Changing a minibinder for ATP synthase subunit delta

The target is ATP synthase subunit delta from Ignavibacteriota, or possibly one domain of it: MGFLNISNRYAKALLEIAKEKNIFDAVSNDMKLILNTLKESKELKIALKSPIIKESDKLNILKEIFSSKVSLESMQFVEFVLEKNRIEILSDISRRFVELVDEIQGFVEVEVASIDLLDNNQKELLKNKLESITHKKVRLSYKIDRNLIGGFTARVKDKVFDASVKHQLENLRKSFLQEHLN

The starting binder has 92 residues: HLSAGEIAKKAKDAPESFLLIVLLIIYLLILGKLAKKIKNGEDLEKNSKYFKYYSKDIEKYLKKLKKFDNKEAKERYKKFKKRLKKIKKFAQ

Predicted starting complex, target first:
Amino acid sequence: MGFLNISNRYAKALLEIAKEKNIFDAVSNDMKLILNTLKESKELKIALKSPIIKESDKLNILKEIFSSKVSLESMQFVEFVLEKNRIEILSDISRRFVELVDEIQGFVEVEVASIDLLDNNQKELLKNKLESITHKKVRLSYKIDRNLIGGFTARVKDKVFDASVKHQLENLRKSFLQEHLN
Amino acid sequence: HLSAGEIAKKAKDAPESFLLIVLLIIYLLILGKLAKKIKNGEDLEKNSKYFKYYSKDIEKYLKKLKKFDNKEAKERYKKFKKRLKKIKKFAQ
């Protein structure tokens, strides 16, 4: 029974709120702000961990810092964490939430192998098309493979995709080859 | 229009003013608590020494905050300066 299990439970509860209201991006940005602020301000970390500082004072500090910078849902969640006496793991909760959102709607890694180097326009076009197909952000890694018969291959390293996604990736490969044979 | 380097500088300046604001919020809370202890006669010599140190630090950080040219930094500077004056008046 570790702090990781507790942090995970709180992050998943916030994830359900973000799912229900369709506000993943807003809440993820808010958790990134909270995480970075806690990382960069030793004074805030010390204040939140201090047993001498009253809970009402900790709440006032958090509201004064964040209430104008984060969504209502994020601020209410921070208040909930404080009310449950879990504020000392707020950094861990925030990190875990961002990780969960990245897993759901984050990026997929795509390894692209091609006969020749792709120029920057080709790279951007490929990235944009892959993001349209996968409905996720795409991080491309490139290599040259002179053993290829037909221009390039793209391998998605993450998650199982349905047959429709696989078909769209194959269509993209064909379209790209036709463009370059002209 | 702004170059990529100029955009990066502006983004960096905004986080620095925000972290200074966070520090000032916490220091002003501490100063307020010290003022209450002094008013109540609690450990007067020790708390008066800490009050002077924190007051000096808050004034230094307010001068740094004043140098930032964004809307939030300007608004917070005015509020924090007013809060500092109120805390000093309450203590003596």
């Amino acid at each position: 029974m570790g702090f990781l299990n507790i942090s995970n439970r709180y992050a998943k509860a916030l994830l359900e709120i973000a799912k229900e209201k369709n506000i993943f991006d807003a809440v993820s940005n808010d958790m990134k702000l909270i995480l970075n602020t806690l990382k960069e301000s030793k004074e805030l970390k010390i204040a939140l961990k201090s047993p001498i500082i009253k809970e009402s004072d900790k709440l006032n500090i958090l509201k004064e810092i964040f209430s104008s910078k984060v969504s209502l849902e994020s601020m209410q969640f921070v208040e909930f964490v404080l009310e449950k006496n879990r504020i000392e793991i707020l950094s861990d909760i925030s990190r875990r939430f961002v990780e969960l959102v990245d897993e759901i709607q984050g990026f997929v890694e795509v390894e692209v192998a091609s006969i020749d180097l792709l120029d920057n326009n080709q790279k951007e076009l490929l990235k944009n098309k892959l993001e349209s197909i996968t409905h996720k952000k795409v991080r491309l890694s490139y290599k040259i493979d002179r053993n290829l018969i037909g221009g390039f291959t793209a391998r998605v390293k993450d998650k199982v995709f349905d047959a429709s996604v696989k078909h769209q990736l194959e269509n993209l490969r064909k379209s790209f080859l036709q463009e370059h044979l002209n | 229009h702004l170059s990529a380097g100029e955009i990066a500088k502006k983004a960096k300046d905004a986080p620095e003013s925000f972290l200074l604001i966070v520090l000032l919020i916490i220091y002003l809370l501490i100063l307020g608590k010290l003022a209450k202890k002094i008013k109540n006669g609690e450990d007067l010599e020790k708390n008066s020494k800490y009050f002077k140190y924190y007051s000096k630090d808050i004034e230094k950080y307010l001068k740094k905050l004043k140098k930032f040219d964004n809307k939030e930094a300007k608004e917070r500077y005015k509020k924090f300066k007013k809060r500092l004056k109120k805390i000093k008046k309450f203590a003596q």

The site is mostly helical. The target's Leu44, Ile61 and Ile65 offer a hydrophobic patch, accompanied by acidic Glu40, Glu43, Asp57 and Glu64 and basic Lys69. The binder lays the largely nonpolar face of its first helix across this patch, while its third helix supplies salt bridges.

Every structure and outcome here comes from computation, and none from measurement. Each variant is made from, and compared with, the best design so far, called the template.

The first variant puts aspartate in place of the binder's Val22, and it ranks far lower. Valine rests against target Leu44 and Ile65, whereas the variant has no reliable placement. The likely reason is the cost of burying a charge among hydrocarbon side chains.

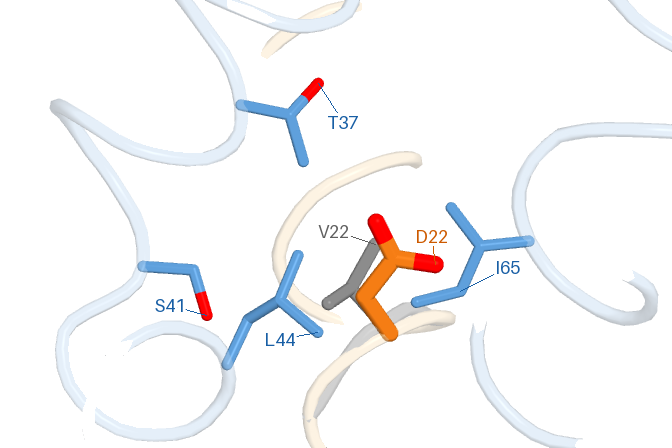
Aspartate in place of Val22, overlaid on the template, with the old side chain gray, the new one orange, and target Thr37, Ser41, Leu44 and Ile65 blue. The close-ups each come from a single predicted structure, whose polar contacts are dashed; some don't hold up in repeat predictions, and the text doesn't count them.

Tyrosine in place of Phe18, with glutamine in place of both Lys33 and Arg76, is predicted to be very harmful. The tyrosine keeps the ring's packing and adds a hydrogen bond to target Thr37, but the glutamines give up salt bridges to target Asp57 and Glu64, and the binder shifts. This variant alone cannot separate these effects.

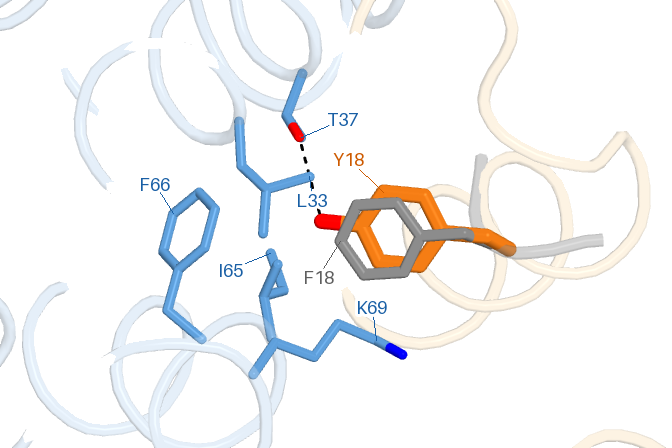
Tyrosine in place of Phe18, with target Thr37, Ile65 and Lys69.

Tyrosine in place of Leu29 ranks higher. Like leucine, it lies against target Asp57 and Ile61, but it also reaches target Ile53 and hydrogen-bonds to that aspartate. A ring tipped with a hydroxyl seems to suit this boundary between nonpolar and charged surface. This variant becomes the template.

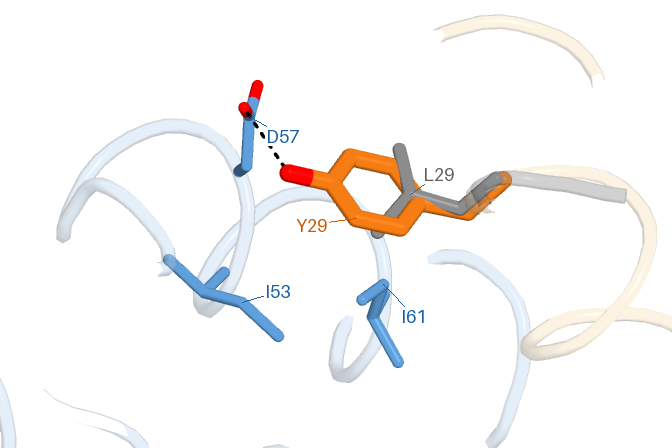
Tyrosine in place of Leu29, with target Ile53, Asp57 and Ile61.

Isoleucine in place of Val22, glutamine in place of Leu23 and glutamate in place of Tyr29 together rank far lower. No dependable bound arrangement emerges. Glutamate removes the ring and would bring a negative charge near target Asp57, a plausible cause, though the other changes may contribute.

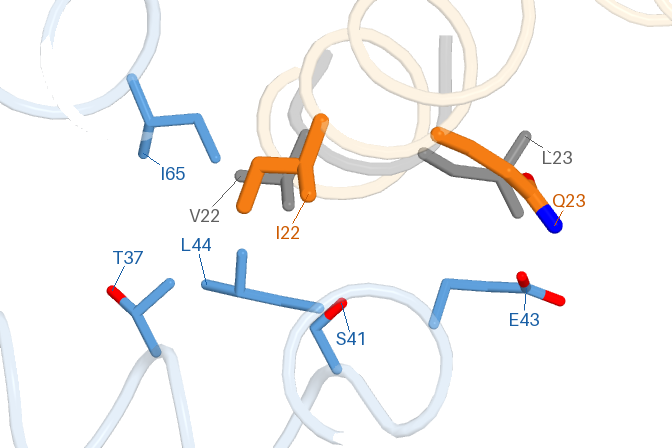
Isoleucine in place of Val22 and glutamine in place of Leu23, with target Glu43, Leu44 and Ile65.

Tyrosine in place of Ile26 is predicted to be very harmful. Isoleucine fits against target Glu43 and Leu44, and with tyrosine the binder's position becomes uncertain. There is probably too little room here for a large ring.

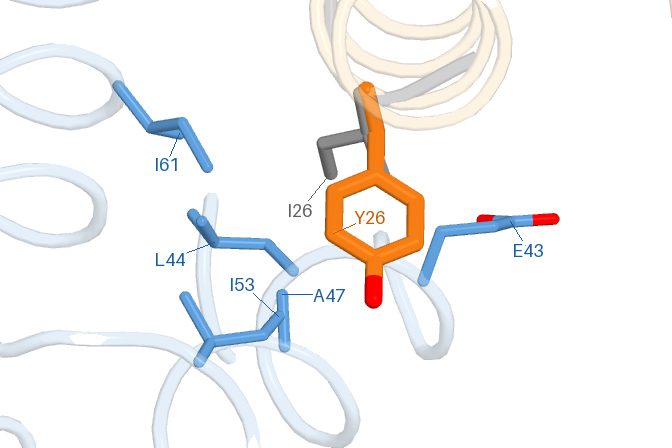
Tyrosine in place of Ile26, overlaid on the template, with target Glu43, Leu44 and Ala47.

Lysine in place of Arg83 is predicted to be harmless, ranking about level. The arginine's salt bridge to target Glu64 disappears and the binder shifts, so this bridge appears dispensable, perhaps because the binder's Arg76 also pairs with that glutamate in the template. Arg83 stays.

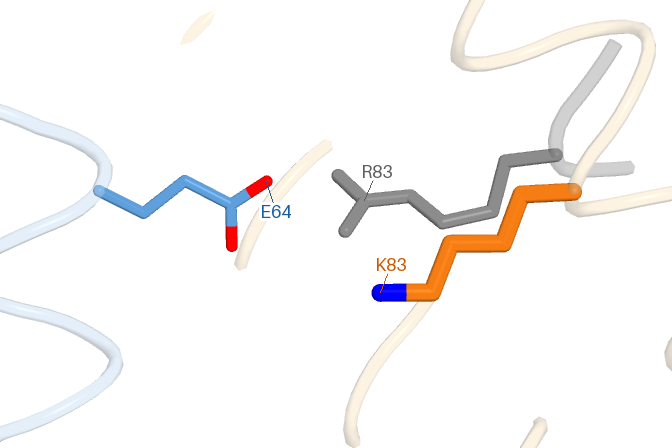
Lysine in place of Arg83, with target Glu64.

On its own, tyrosine in place of Phe18 ranks far lower. Phenylalanine nestles against target Thr37, Ile65 and Lys69, but tyrosine finds no lasting partner. The binder moves, and its Val22 loses target Leu44. The spot seems to accommodate an added hydroxyl poorly, which may also have hurt the earlier Tyr18 variant despite its hydrogen bond.

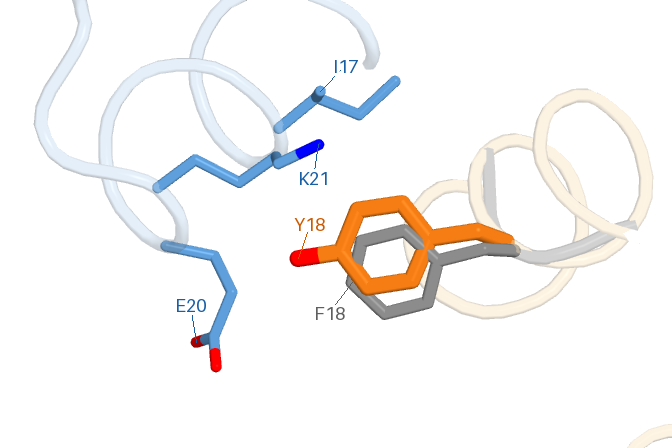
Tyrosine in place of Phe18, with the template overlaid on the variant's position and target Ile17, Glu20 and Lys21 drawn.

Histidine in place of Pro15, valine in place of Ile26 and leucine in place of Lys33 are together predicted to be helpful. Histidine hydrogen-bonds to target Glu40, where proline had no stable contact, and the smaller valine still meets target Glu43 and Leu44. Leucine only grazes target Ile52, giving up a salt bridge to target Asp57 but removing a positive charge near target Lys54.

Elsewhere, the binder's Val22, Ile25 and Tyr27 gain contact with target Thr37, Ile61 and Glu43, respectively, while its Tyr29 loses target Ile53 and the hydrogen bond to target Asp57. The helix may be seated better overall, but no single change can take the credit. All three enter the template.

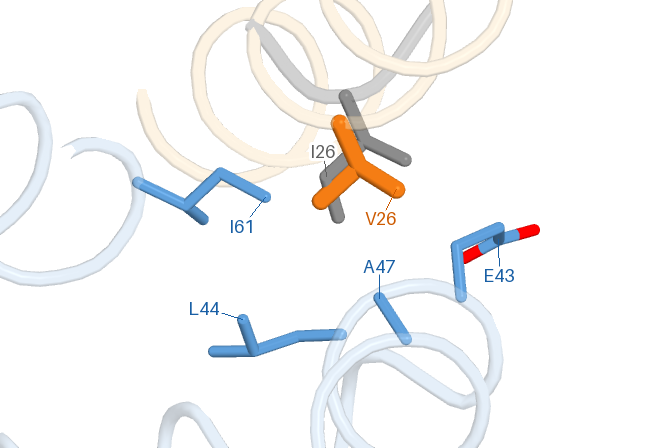
Valine in place of Ile26, with target Glu43, Leu44, Ala47 and Ile61.

With leucine in place of Phe18, the design ranks lower. The ring now spans the target's Leu33, Thr37, Ile65 and Lys69, of which leucine reaches only the lysine. Being hydrophobic is apparently insufficient without the ring's reach and flat shape.

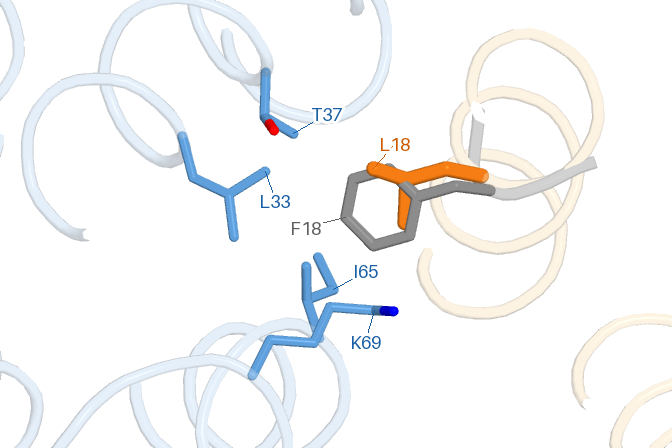
Leucine in place of Phe18, with target Leu33, Thr37, Ile65 and Lys69.

Tyrosine in place of the binder's Leu33 ranks about the same. Either side chain merely brushes target Ile52, suggesting a tolerant edge position. The binder's Lys36 comes near target Lys54 and its Phe18 loses the target's Leu33, with no evident net cost. The template keeps leucine.

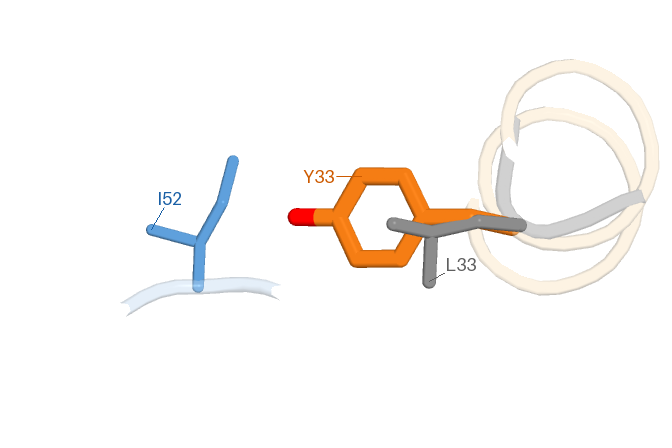
Tyrosine in place of the binder's Leu33, with target Ile52.

Tyrosine in place of Leu19, with asparagine in place of both Ile25 and Tyr27, is predicted to be very harmful. In the template, Leu19 meets target Glu40, Tyr27 meets target Glu43, and Ile25 covers target Ile61, Glu64 and Ile65. The variant cannot be placed with confidence. Losing Ile25's nonpolar surface is a reasonable suspect, though it is not tested alone.

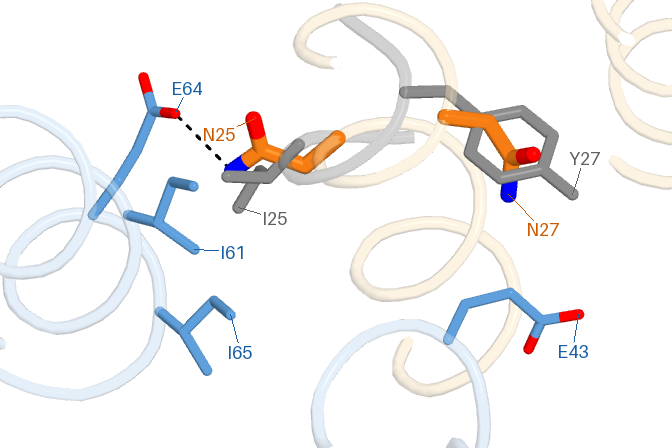
Asparagine in place of Ile25 and Tyr27, with target Glu43, Ile61, Glu64 and Ile65.

A variant with aspartate in place of His15, tyrosine in place of Leu19 and tryptophan in place of Tyr29 ranks lower. Aspartate loses the hydrogen bond to target Glu40, which might also repel it, and the binder's Ile25 loses target Ile61. Both new rings keep their predecessors' contacts, and tryptophan adds a hydrogen bond to target Glu64, but the losses seem to outweigh that gain.

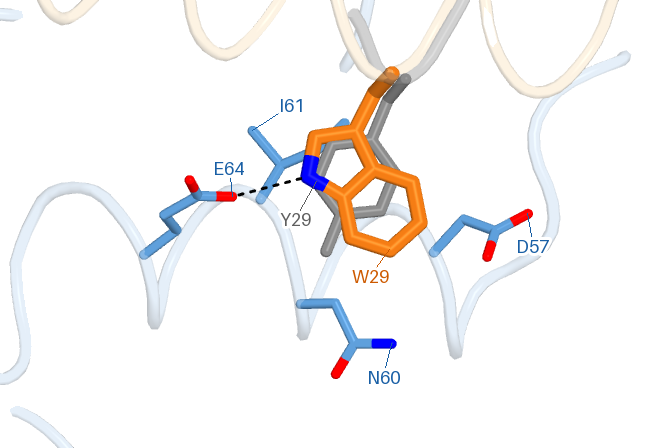
Tryptophan in place of Tyr29, with target Asp57, Asn60, Ile61 and Glu64.

Asparagine in place of Phe18, alanine in place of Val26 and proline in place of Glu72 rank far lower as a set. The binder has no trustworthy placement. The first two changes shrink its nonpolar face, while proline cannot keep the salt bridge to target Lys69 and may disturb the third helix. Any of these could matter.

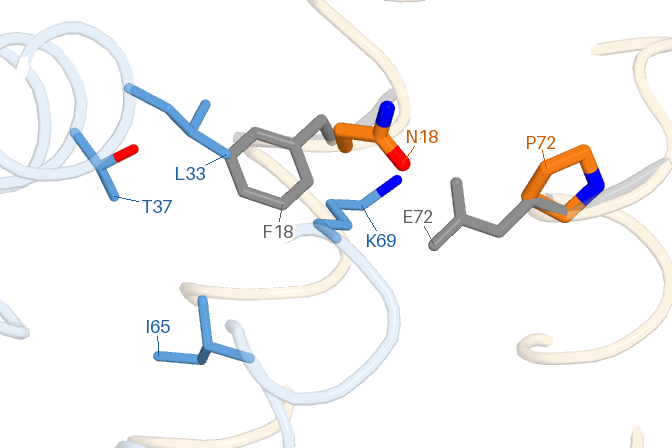
Asparagine in place of Phe18 and proline in place of Glu72, overlaid on the template, with target Thr37, Ile65 and Lys69.

Threonine in place of His15, isoleucine in place of Val22 and lysine in place of Leu23 are jointly predicted to be harmful. Lysine gains a salt bridge to target Glu43, but threonine loses the bond to target Glu40 and isoleucine misses target Thr37. The binder's Phe18 also loses target Leu33 and Thr37, and its Val26 loses target Leu44. The bulkier isoleucine may prop the helix away, although its effect is not isolated.

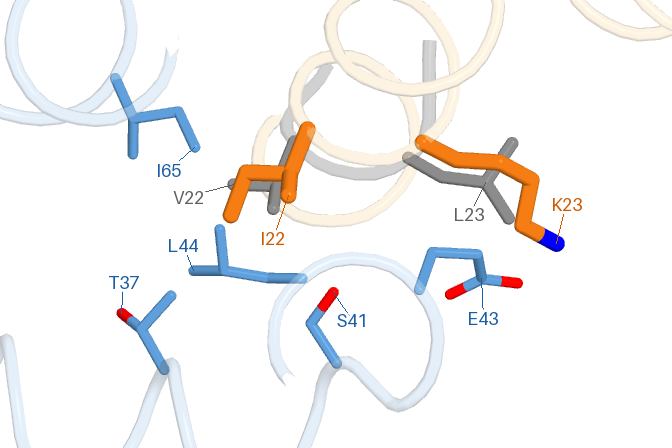
Isoleucine in place of Val22 and lysine in place of Leu23, with target Thr37, Glu43, Leu44 and Ile65.

Serine in place of Val22 ranks lower. It keeps target Ile65 but loses target Thr37 and Leu44, and a new contact between the binder's Phe18 and target Phe66 does not compensate. As with aspartate, a polar group seems a poor substitute for valine's methyl groups.

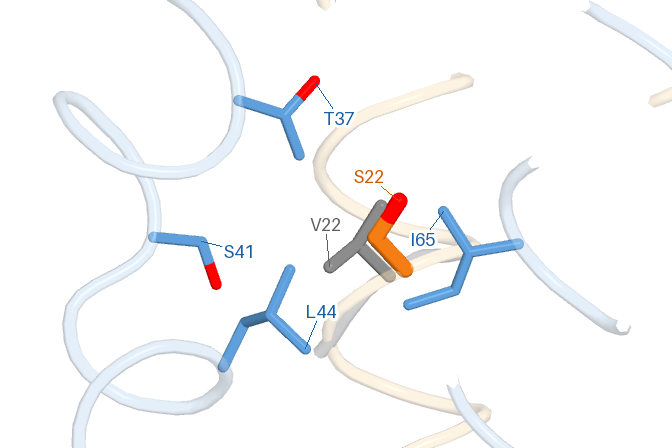
Serine in place of Val22, with target Thr37, Ser41, Leu44 and Ile65.

Histidine in place of Leu23 is predicted to be harmless, leaving the rank essentially unchanged. It leans on target Glu43 as leucine does and adds a hydrogen bond, which may earn little if water can serve the glutamate equally well. Leucine is retained.

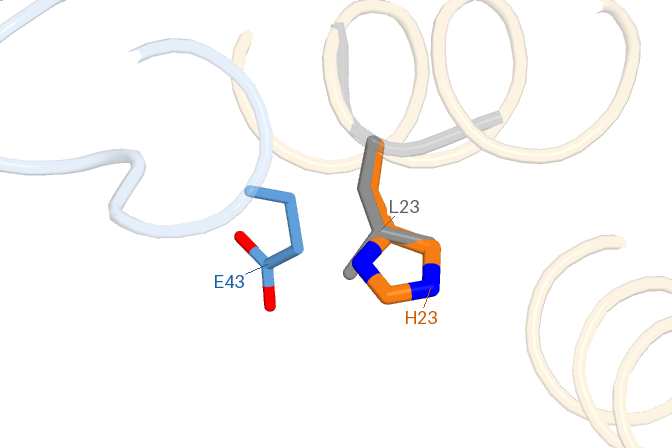
Histidine in place of Leu23, with target Glu43.

Phenylalanine in place of Tyr29, histidine in place of Arg76 and tryptophan in place of Phe80 together rank lower. The ring at 29 trades target Asp57 for target Glu64. Histidine loses arginine's salt bridge and backbone hydrogen bond to that glutamate, and the binder's Arg83 loses its bridge too. The binder's Trp80 and Lys79 engage the glutamate instead, through packing and a salt bridge, apparently without making up the difference. Each change's share remains unknown.

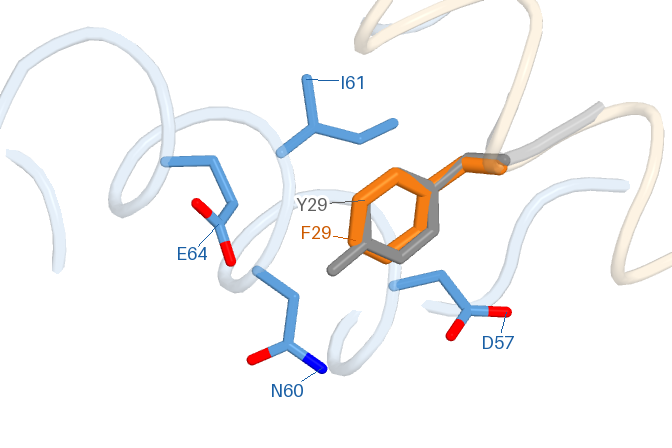
Phenylalanine in place of Tyr29, with target Asp57, Asn60, Ile61 and Glu64.

The best design has histidine in place of Pro15, valine in place of Ile26, tyrosine in place of Leu29 and leucine in place of Lys33. It ranks far higher than the start, and its interface is predicted with confidence.

Its sequence is: HLSAGEIAKKAKDAHESFLLIVLLIVYLYILGLLAKKIKNGEDLEKNSKYFKYYSKDIEKYLKKLKKFDNKEAKERYKKFKKRLKKIKKFAQ

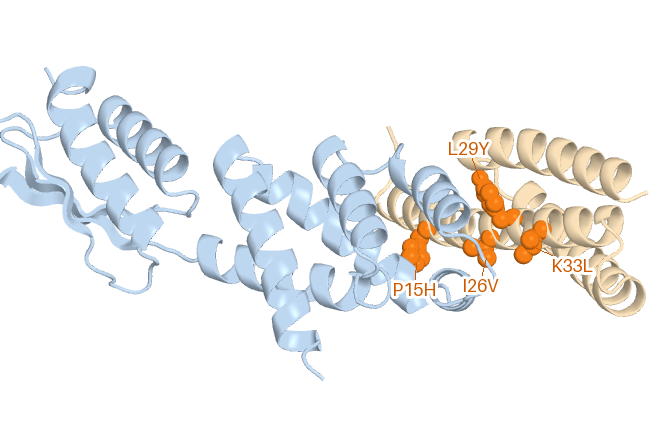
The final complex, with the target pale blue, the binder pale orange and the side chains that differ from the start as orange spheres.

For this target, the predictions favor a closely fitted nonpolar face on the binder's first helix: phenylalanine at 18, valine at 22, isoleucine at 25 and a compact branched residue at 26, together covering target Thr37, Leu44, Ile61 and Ile65. Tyrosine at binder position 29 is the only gain traced to a single change. With less certainty, they favor a hydrogen-bond donor such as histidine at 15 for target Glu40, and keeping the binder's Glu72 and Arg76 paired with target Lys69 and Glu64. Binder positions 23, 33 and 83 tolerate the single changes tried.

The predictions disfavor a charged or polar residue at 22, a large ring at 26, and either an added hydroxyl or a smaller side chain at 18. An extra hydrogen bond or salt bridge at the edge appears to be a poor trade for lost packing in the middle.